# Swap by Swap: A Nanobody on a Se/S Carrier Protein-like Domain

The surface covered here is a mixed one: a stretch of helix, the edge of a strand, and a few loop residues, with greasy patches lying between charged side chains. It belongs to the putative Se/S carrier protein-like domain-containing protein from Carboxydothermus, and the binder is a nanobody that reaches it with all three of its CDR loops. Every structure and every outcome below is computed; nothing has been measured at the bench.

Target sequence: MRELVFLTFPSIHHLLQLEDILKEKSFKFQMIPLPREIRSDCGTCLLIEKEATENILTLAQKQGIPVEGVYPVTDEKKIRFYQKLFSLM

Starting binder sequence: QVQLVESGGGLVQAGDSLRLSCAASGRKTLRIASGWFRQALGKEREFVAVIIYYNGNTYYTDSVKGRFTISRDNAKNTVYLQMNSLKPEDTAVYYCARSEYYDKYGYSYPEEYNYWGQGTQVTVSS

The two are predicted to dock like this:
Amino acid sequence: MRELVFLTFPSIHHLLQLEDILKEKSFKFQMIPLPREIRSDCGTCLLIEKEATENILTLAQKQGIPVEGVYPVTDEKKIRFYQKLFSLM
Amino acid sequence: QVQLVESGGGLVQAGDSLRLSCAASGRKTLRIASGWFRQALGKEREFVAVIIYYNGNTYYTDSVKGRFTISRDNAKNTVYLQMNSLKPEDTAVYYCARSEYYDKYGYSYPEEYNYWGQGTQVTVSS
Repeated sequence: MRELVFLTFPSIHHLLQLEDILKEKSFKFQMIPLPREIRSDCGTCLLIEKEATENILTLAQKQGIPVEGVYPVTDEKKIRFYQKLFSLM
Repeated sequence: QVQLVESGGGLVQAGDSLRLSCAASGRKTLRIASGWFRQALGKEREFVAVIIYYNGNTYYTDSVKGRFTISRDNAKNTVYLQMNSLKPEDTAVYYCARSEYYDKYGYSYPEEYNYWGQGTQVTVSS
């Protein structure tokens, strides 16, 4: 079963830097509006696979890209919505 | 389930050092944050230290800054708390905790941690 994670960032600039690397390395992701329940300085976040999270965080660290927070998608009512959104790509 | 087991507690004198270990075993979980909390007799569990795995950043409660150091050994799936210059007020049961997520505004709250050890007693005499 595919599980998902939200990554949050201090700014959209940092999110876009990581996004470029993820495209280059062919990681699957989605840029989405920040869910209401998450507090962040940036109103946009990345949706990624839980299985890829540690590798993606390692890439961000190596490139000096700050990640503000890490939030597994656990709300049973929203899991199918985010899984569908993720699979459209 | 993941199991966390603390070790290294004991009875020491003020000024001594101790190193606590927290070994994790069982089902693989997402490793995002690990922390130490402590609970003195008659008090609530309080935050001591946290380490964030992907960037190595550490945060400490004010009363232990400069004396305690949290570290990790990822290969051994183990987190450590080096406690130097121990004081009687450091006497408590020390608990390790692990979380599958990180919230920069909530890492000091016990409710933000998914998994807990059973605790190890540290007693510091005068």

Numbering runs sequentially along each chain, so it won't match standard antibody schemes. On the target, the helix offers K50, T53, E54 and L57, the strand offers E68, V70, Y71 and P72, and the loops add R39 and V67. On the binder, CDR1 places L30 over K50, T53 and E54, and I32 against V70. CDR2 sets Y54 on L57 and V67. CDR3 does the charged work: E100 pairs with K50 and K104 with E68, while Y101, D103 and Y105 lie along Y71, P72 and R39. The backbone of Y102 pairs with that of V70.

All swaps are in the binder. Each candidate is compared with the reference, the best design so far, which at first is the starting binder.

1. Problem: I hope you don't mind my asking, but does R31I/G106R (CDR1 and CDR3) reduce how well the binder holds onto the target? Solution: No, the predicted hold becomes much firmer, and this candidate is the new reference. The contacts don't explain it directly. R31's backbone hydrogen bond to target E54 fades to a light touch with I31, and neither G106 nor R106 makes a lasting contact. The gains are elsewhere: Y54 now hydrogen-bonds to the backbone of E68, and Y101 bonds to K50 and reaches V70.

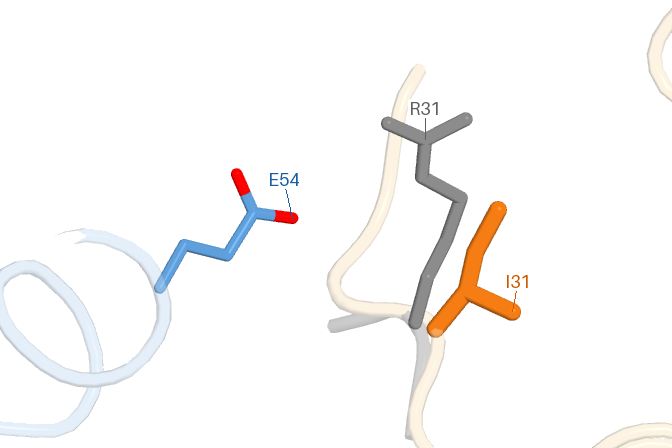
Close-up of R31I near target E54, with the old side chain in gray, the new one in orange and the target in blue. Here and below, any dashes link polar atoms that lie close in one sampled model; the text follows the consensus of the predictions, so the two can differ.

2. Problem: I'd welcome your opinion on whether L30G/Y54V (CDR1 and CDR2) pushes the affinity of the binder up or down. Solution: Far down, by prediction, so the reference stays. L30 covers target K50, T53 and E54; G30 only grazes E54. V54 still rests on L57 and V67 but loses Y54's hydrogen bonds to the backbone of V67 and E68. The likely reason is missing side chain: glycine has none to cover the helix, and valine has no polar group to bond with.

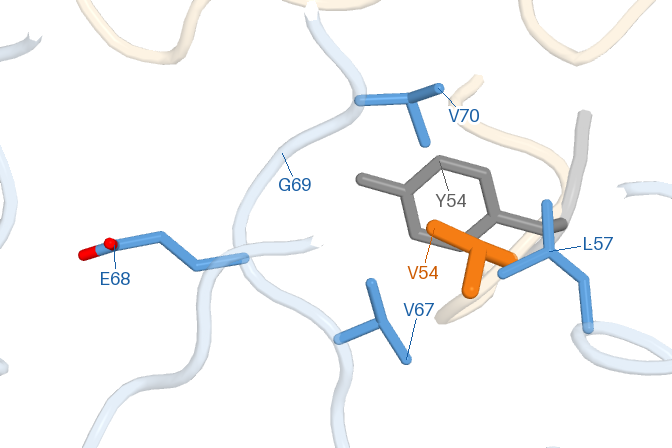
Close-up of Y54V beside target L57, V67, E68, G69 and V70.

3. Problem: What is the expected binding outcome of Y54F/D103E (CDR2 and CDR3)? Solution: Probably much diminished binding; the reference is kept. F54 holds L57 and V67 and adds V70, but the hydrogen bonds to the backbone of V67 and E68 are gone. E103 still lies on Y71 without D103's hydrogen bond to it, and nearby K104 loses its salt bridges with D41 and E68. Lost polar and charged contacts plausibly outweigh the extra greasy one, though the two swaps can't be separated.

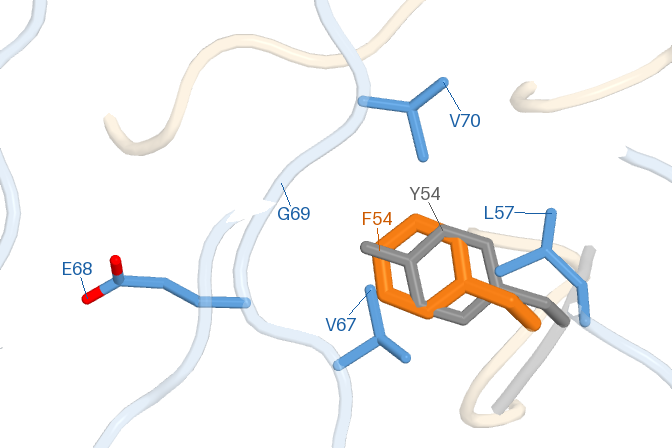
Close-up of Y54F beside target L57, V67, E68, G69 and V70.

4. Problem: Could you kindly advise me whether Y54W/Y102F (CDR2 and CDR3) weakens or strengthens the grip of this binder on the target? Solution: It strengthens it, according to the prediction, and the candidate becomes the reference. W54 gives up Y54's hydrogen bonds to the target backbone but spreads over L57, V67, E68 and V70. F102 keeps the backbone pairing with V70. Tryptophan's larger aromatic surface may repay the lost bonds, but Y102F came along too, so the credit is shared.

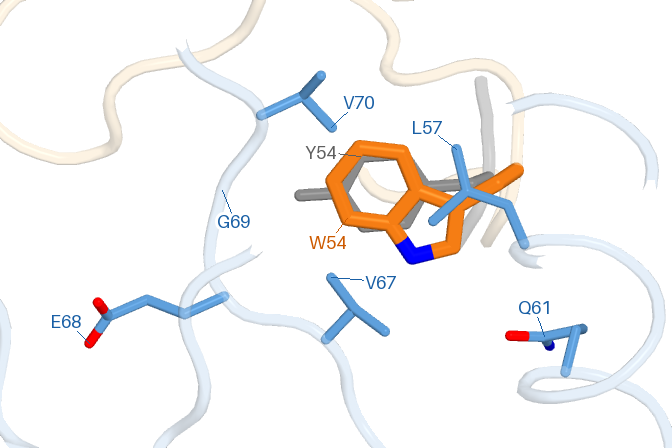
Close-up of Y54W beside target L57, Q61, V67, E68, G69 and V70.

5. Problem: What consequence does W54Y/Y105P (CDR2 and CDR3) have for the binding of the binder to the target? Solution: Binding becomes much weaker in the model, and the reference stands. No trustworthy arrangement emerges, so there are no new contacts to read. At stake were W54's cover over L57, V67, E68 and V70, and Y105's contact with R39 and hydrogen bond to D41. Proline can supply neither an aromatic ring nor a hydroxyl, which may matter here, but the pair can't be untangled.

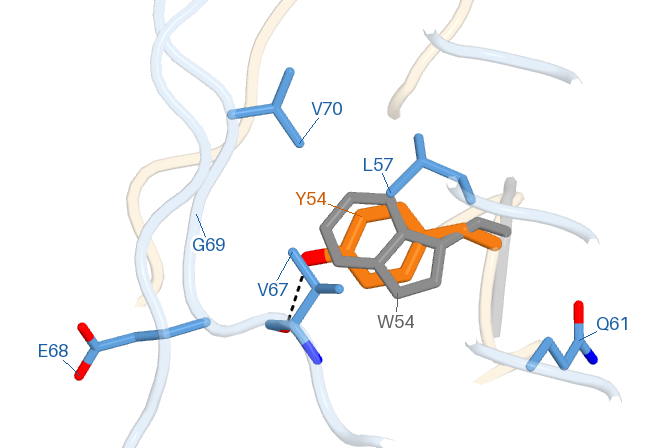
Close-up of W54Y beside target L57, Q61, V67, E68, G69 and V70.

6. Problem: I hope you don't mind my asking, but does N55D/D103E (CDR2 and CDR3) reduce how well the binder holds onto the target? Solution: Yes, the predicted hold is greatly reduced, and the reference remains. Yet the swapped residues look much as before: position 55 just brushes Q61, and E103 keeps both the hydrogen bond and the contact with Y71. Around them, K104 loses its salt bridge with D41, L30 leaves K50, and W54 trades V70 for G69 and a bond to the backbone of V67. These mixed changes explain the size of the drop only in part.

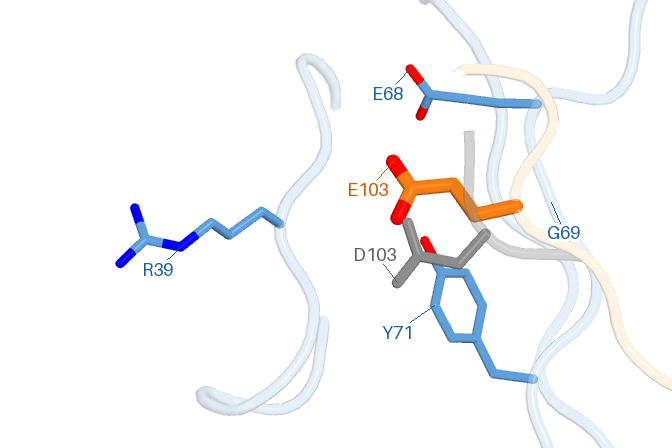
Close-up of D103E beside target R39, E68, G69 and Y71.

7. Problem: I'd welcome your opinion on whether F102W/D103G (both CDR3) pushes the affinity of the binder up or down. Solution: Sharply down, as modelled; the reference doesn't change. The binder no longer settles into a reliable position. In the reference, F102 pairs through its backbone with V70, and D103 both touches and hydrogen-bonds Y71. Glycine has no side chain to replace the second of these, a possible cause that this pair can't confirm.

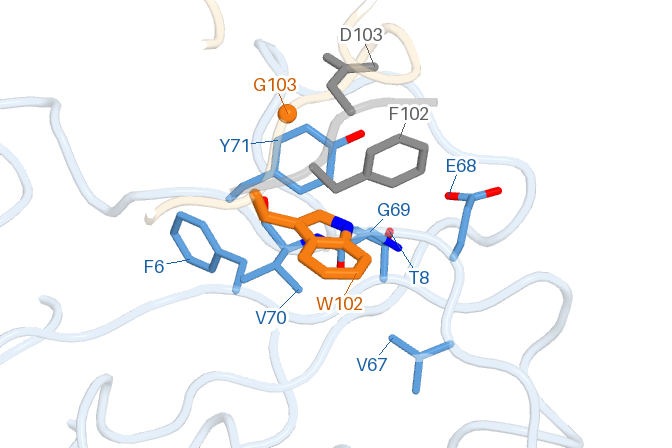
F102W and D103G laid onto the earlier design's pose, near target F6, T8, V67, E68, G69, V70 and Y71.

8. Problem: What is the expected binding outcome of I32Y/N55L (CDR1 and CDR2)? Solution: Probably much diminished binding, and the reference holds its place. Here too the prediction offers no dependable pose. I32 sits against V70, while N55 only skims Q61, so position 32 has more contact to lose. Tyrosine is bulkier and more polar than isoleucine and may suit that greasy spot poorly, but N55L could also contribute.

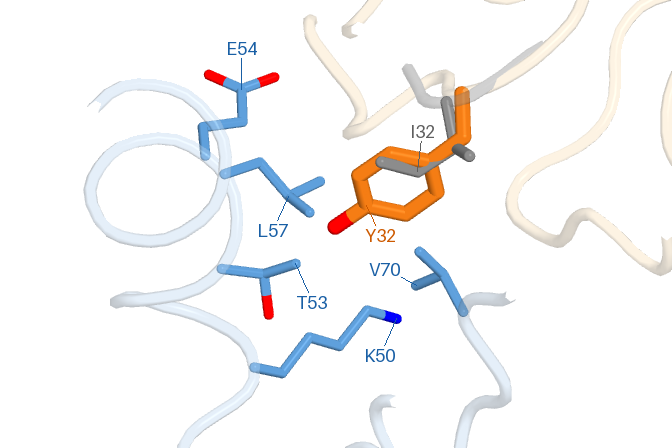
Close-up of I32Y beside target K50, T53, E54, L57 and V70.

9. Problem: Could you kindly advise me whether Y101H/K104G (both CDR3) weakens or strengthens the grip of this binder on the target? Solution: It weakens it badly, the prediction says, so the reference is retained. K104 has salt bridges with D41 and E68; G104 has no lasting contact. H101 loses the hydrogen bond to K50 and only lightly meets V70, Y71 and P72. E100's salt bridge with K50 and Y105's bond to D41 vanish as well. Removing a positive charge that faces two acidic residues is a likely part of the damage.

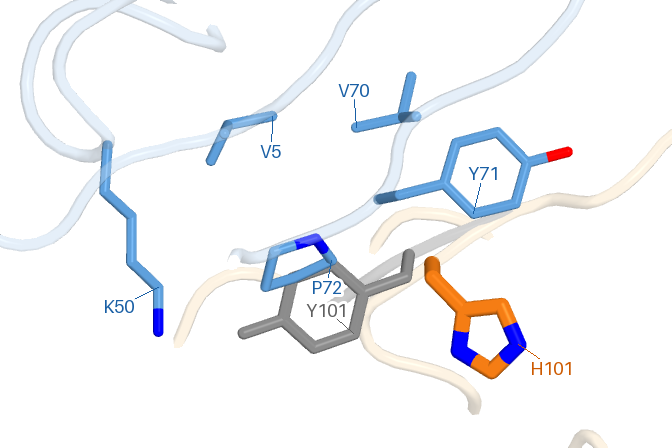
Close-up of Y101H beside target V5, K50, V70, Y71 and P72.

10. Problem: What consequence does E100D/Y101F (both CDR3) have for the binding of the binder to the target? Solution: Binding is expected to become much weaker, and the reference carries on. D100 drops E100's salt bridge with K50 and lies against P72 instead. F101 keeps P72 but loses V70, Y71 and the hydrogen bond to K50. Aspartate carries the same charge on a shorter side chain, which may leave it out of reach, and phenylalanine lacks the hydroxyl. Both swaps cost contact with K50.

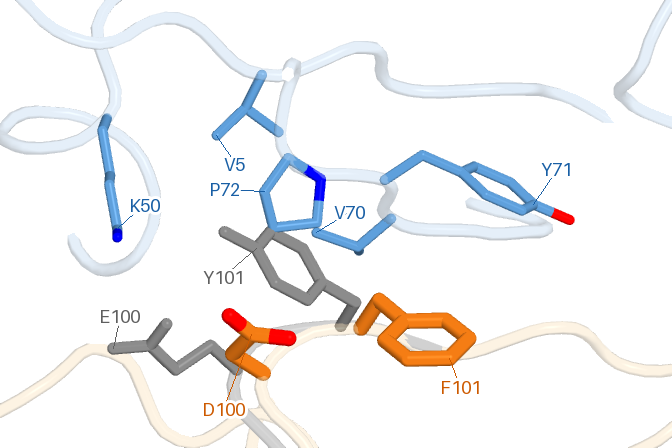
Close-up of Y101F and E100D beside target V5, K50, V70, Y71 and P72.

11. Problem: I hope you don't mind my asking, but does I32F/Y101L (CDR1 and CDR3) reduce how well the binder holds onto the target? Solution: Yes, the computed hold is severely reduced; the reference is untouched. The model can't place this candidate with any confidence. Before the swaps, I32 rests on V70, and Y101 bonds to K50 while touching V70, Y71 and P72. Leucine can't make that hydrogen bond, though whether this or the bulkier F32 does the harm is unresolved.

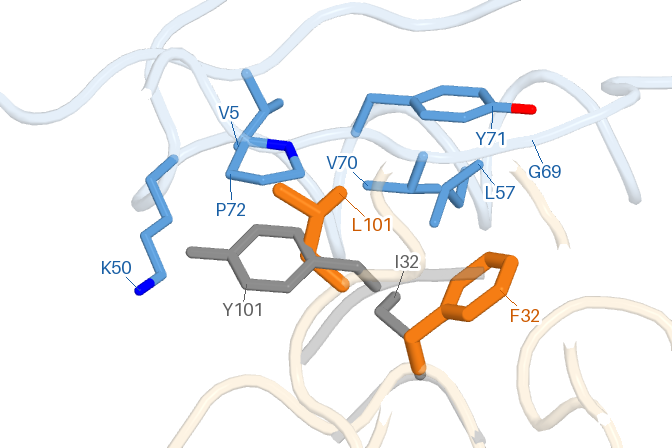
Y101L and I32F laid onto the earlier design's pose, near target V5, K50, L57, G69, V70, Y71 and P72.

12. Problem: I'd welcome your opinion on whether F102W/K104R (both CDR3) pushes the affinity of the binder up or down. Solution: Neither direction, it seems from the prediction, and the reference is not replaced. W102 keeps the backbone pairing with V70, and R104 keeps the salt bridges with D41 and E68, as fits a swap of one positive side chain for another. Elsewhere, I31 gains a backbone bond to E54, while Y101 loses K50 and V70 and Y105 loses its bond to D41.

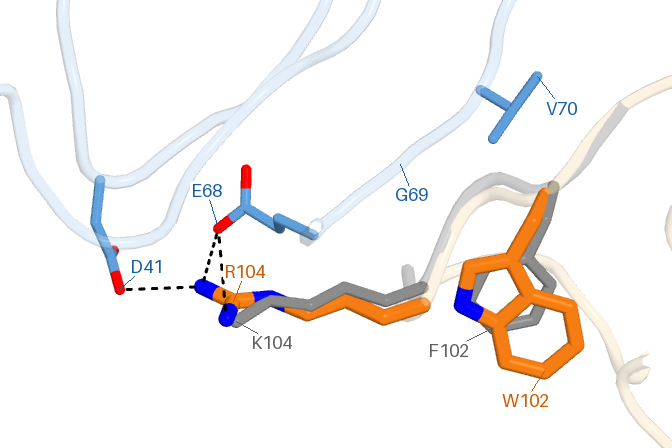
Close-up of F102W and K104R beside target D41, E68, G69 and V70.

13. Problem: What is the expected binding outcome of I31R/Y101R (CDR1 and CDR3)? Solution: Probably improved binding, and this candidate becomes the reference. R31, the starting residue restored, regains the backbone hydrogen bond to E54. R101 touches only Y71, giving up Y101's bond to K50 and its contacts with V70 and P72. On balance the listed contacts shrink, so they don't account for the gain, and neither swap can claim it alone.

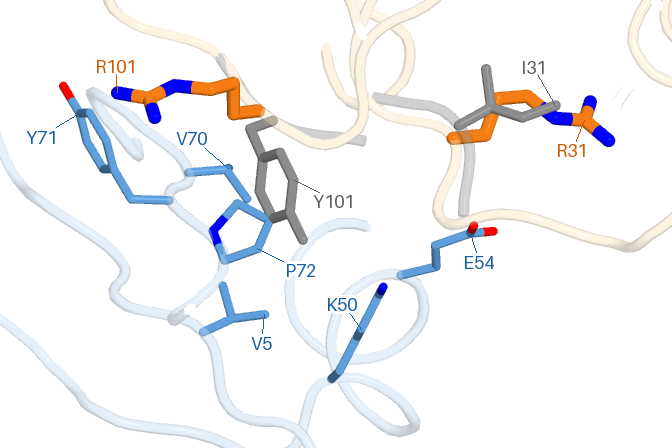
Close-up of Y101R and I31R beside target V5, K50, E54, V70, Y71 and P72.

14. Problem: Could you kindly advise me whether F102T/Y105W (both CDR3) weakens or strengthens the grip of this binder on the target? Solution: It weakens it greatly, by prediction, and the reference stays put. The binder's placement becomes uncertain. What was there is F102's backbone pairing with V70, and Y105's contact with R39 and bond to D41. Threonine is smaller and not aromatic, and tryptophan lacks tyrosine's hydroxyl; either could hurt.

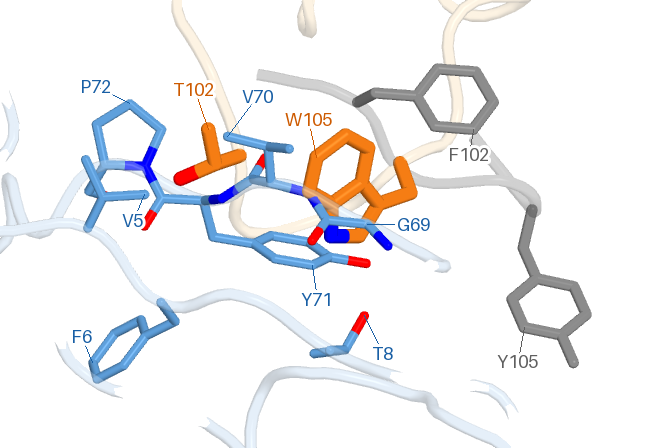
F102T and Y105W laid onto the earlier design's pose, near target V5, F6, T8, G69, V70, Y71 and P72.

15. Problem: What consequence does I32P/W54Y (CDR1 and CDR2) have for the binding of the binder to the target? Solution: Binding becomes much weaker in the prediction; the reference survives. Locally little seems wrong: P32 still meets V70, and Y54 keeps L57, V67 and V70 while gaining a bond to the backbone of E68. K28 even forms a salt bridge with E54. But L30 and the backbone of R31 let go of E54, and E100 loses its salt bridge with K50, a charge pairing whose loss may weigh heavily.

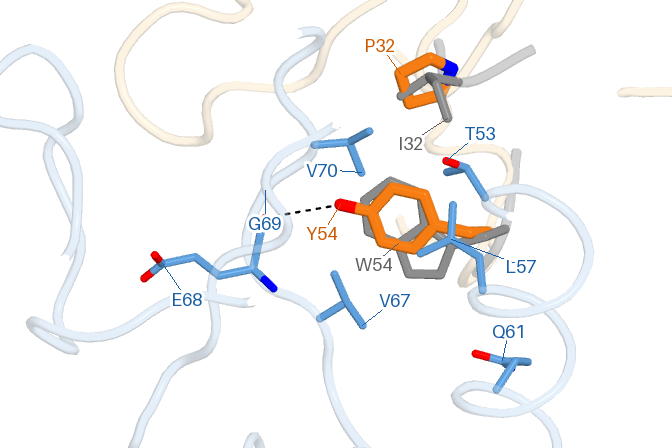
Close-up of W54Y and I32P beside target T53, L57, Q61, V67, E68, G69 and V70.

16. Problem: I hope you don't mind my asking, but does I32Y/F102I (CDR1 and CDR3) reduce how well the binder holds onto the target? Solution: Yes, the hold is expected to be far poorer, and the reference is kept. Once more there is no pose worth trusting. I32 had lain on V70, whose backbone pairs with that of F102. Both swaps thus sit around V70, and a larger, more polar side chain at 32 may fit badly there, but I102 has also lost the aromatic ring.

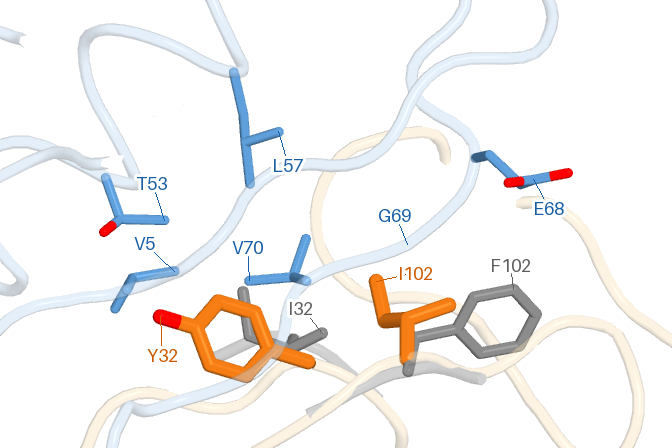
Close-up of I32Y and F102I beside target V5, T53, L57, E68, G69 and V70.

The best design overall is therefore candidate 13, predicted to bind far better than the start. It differs from the start by Y54W, Y101R, Y102F and G106R.

Final binder sequence: QVQLVESGGGLVQAGDSLRLSCAASGRKTLRIASGWFRQALGKEREFVAVIIYWNGNTYYTDSVKGRFTISRDNAKNTVYLQMNSLKPEDTAVYYCARSERFDKYRYSYPEEYNYWGQGTQVTVSS

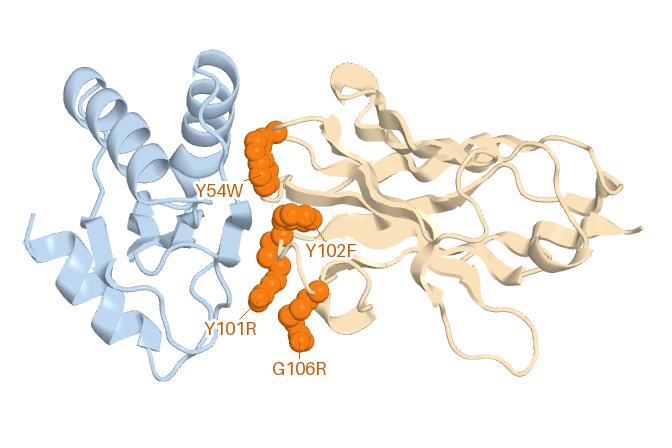
The whole final complex, with the target in pale blue, the binder in pale orange and the side chains that differ from the start as orange spheres.

What does this target want from a binder? The predictions favor a broad aromatic side chain at position 54, over L57, V67 and V70. Tryptophan appears in the best design, while valine, phenylalanine and a return to tyrosine all came in losing pairs. Beside it, I32 against V70 and L30 over the helix look worth keeping: tyrosine, phenylalanine and proline at 32, and glycine at 30, never appeared in a gain.

In CDR3, charge should match charge. A positive residue at 104 suits D41 and E68, with lysine and arginine seemingly interchangeable, and glutamate at 100 suits K50 better than the shorter aspartate seems to. D103 and Y105 are best left alone, since every swap there came with a large predicted loss. Position 102 seems to prefer an aromatic residue, even though its listed contact is through the backbone.

Some lessons stay open. Position 101 accepts tyrosine or arginine, while histidine, phenylalanine and leucine fell in losing pairs. Position 31 took part in gains in both directions, and R106 helps, if it does, without a visible contact. Because every candidate carried two swaps, these are leanings to test one at a time. Above all, avoid trimming side chains that cover the helix, or removing the charges that answer K50, D41 and E68.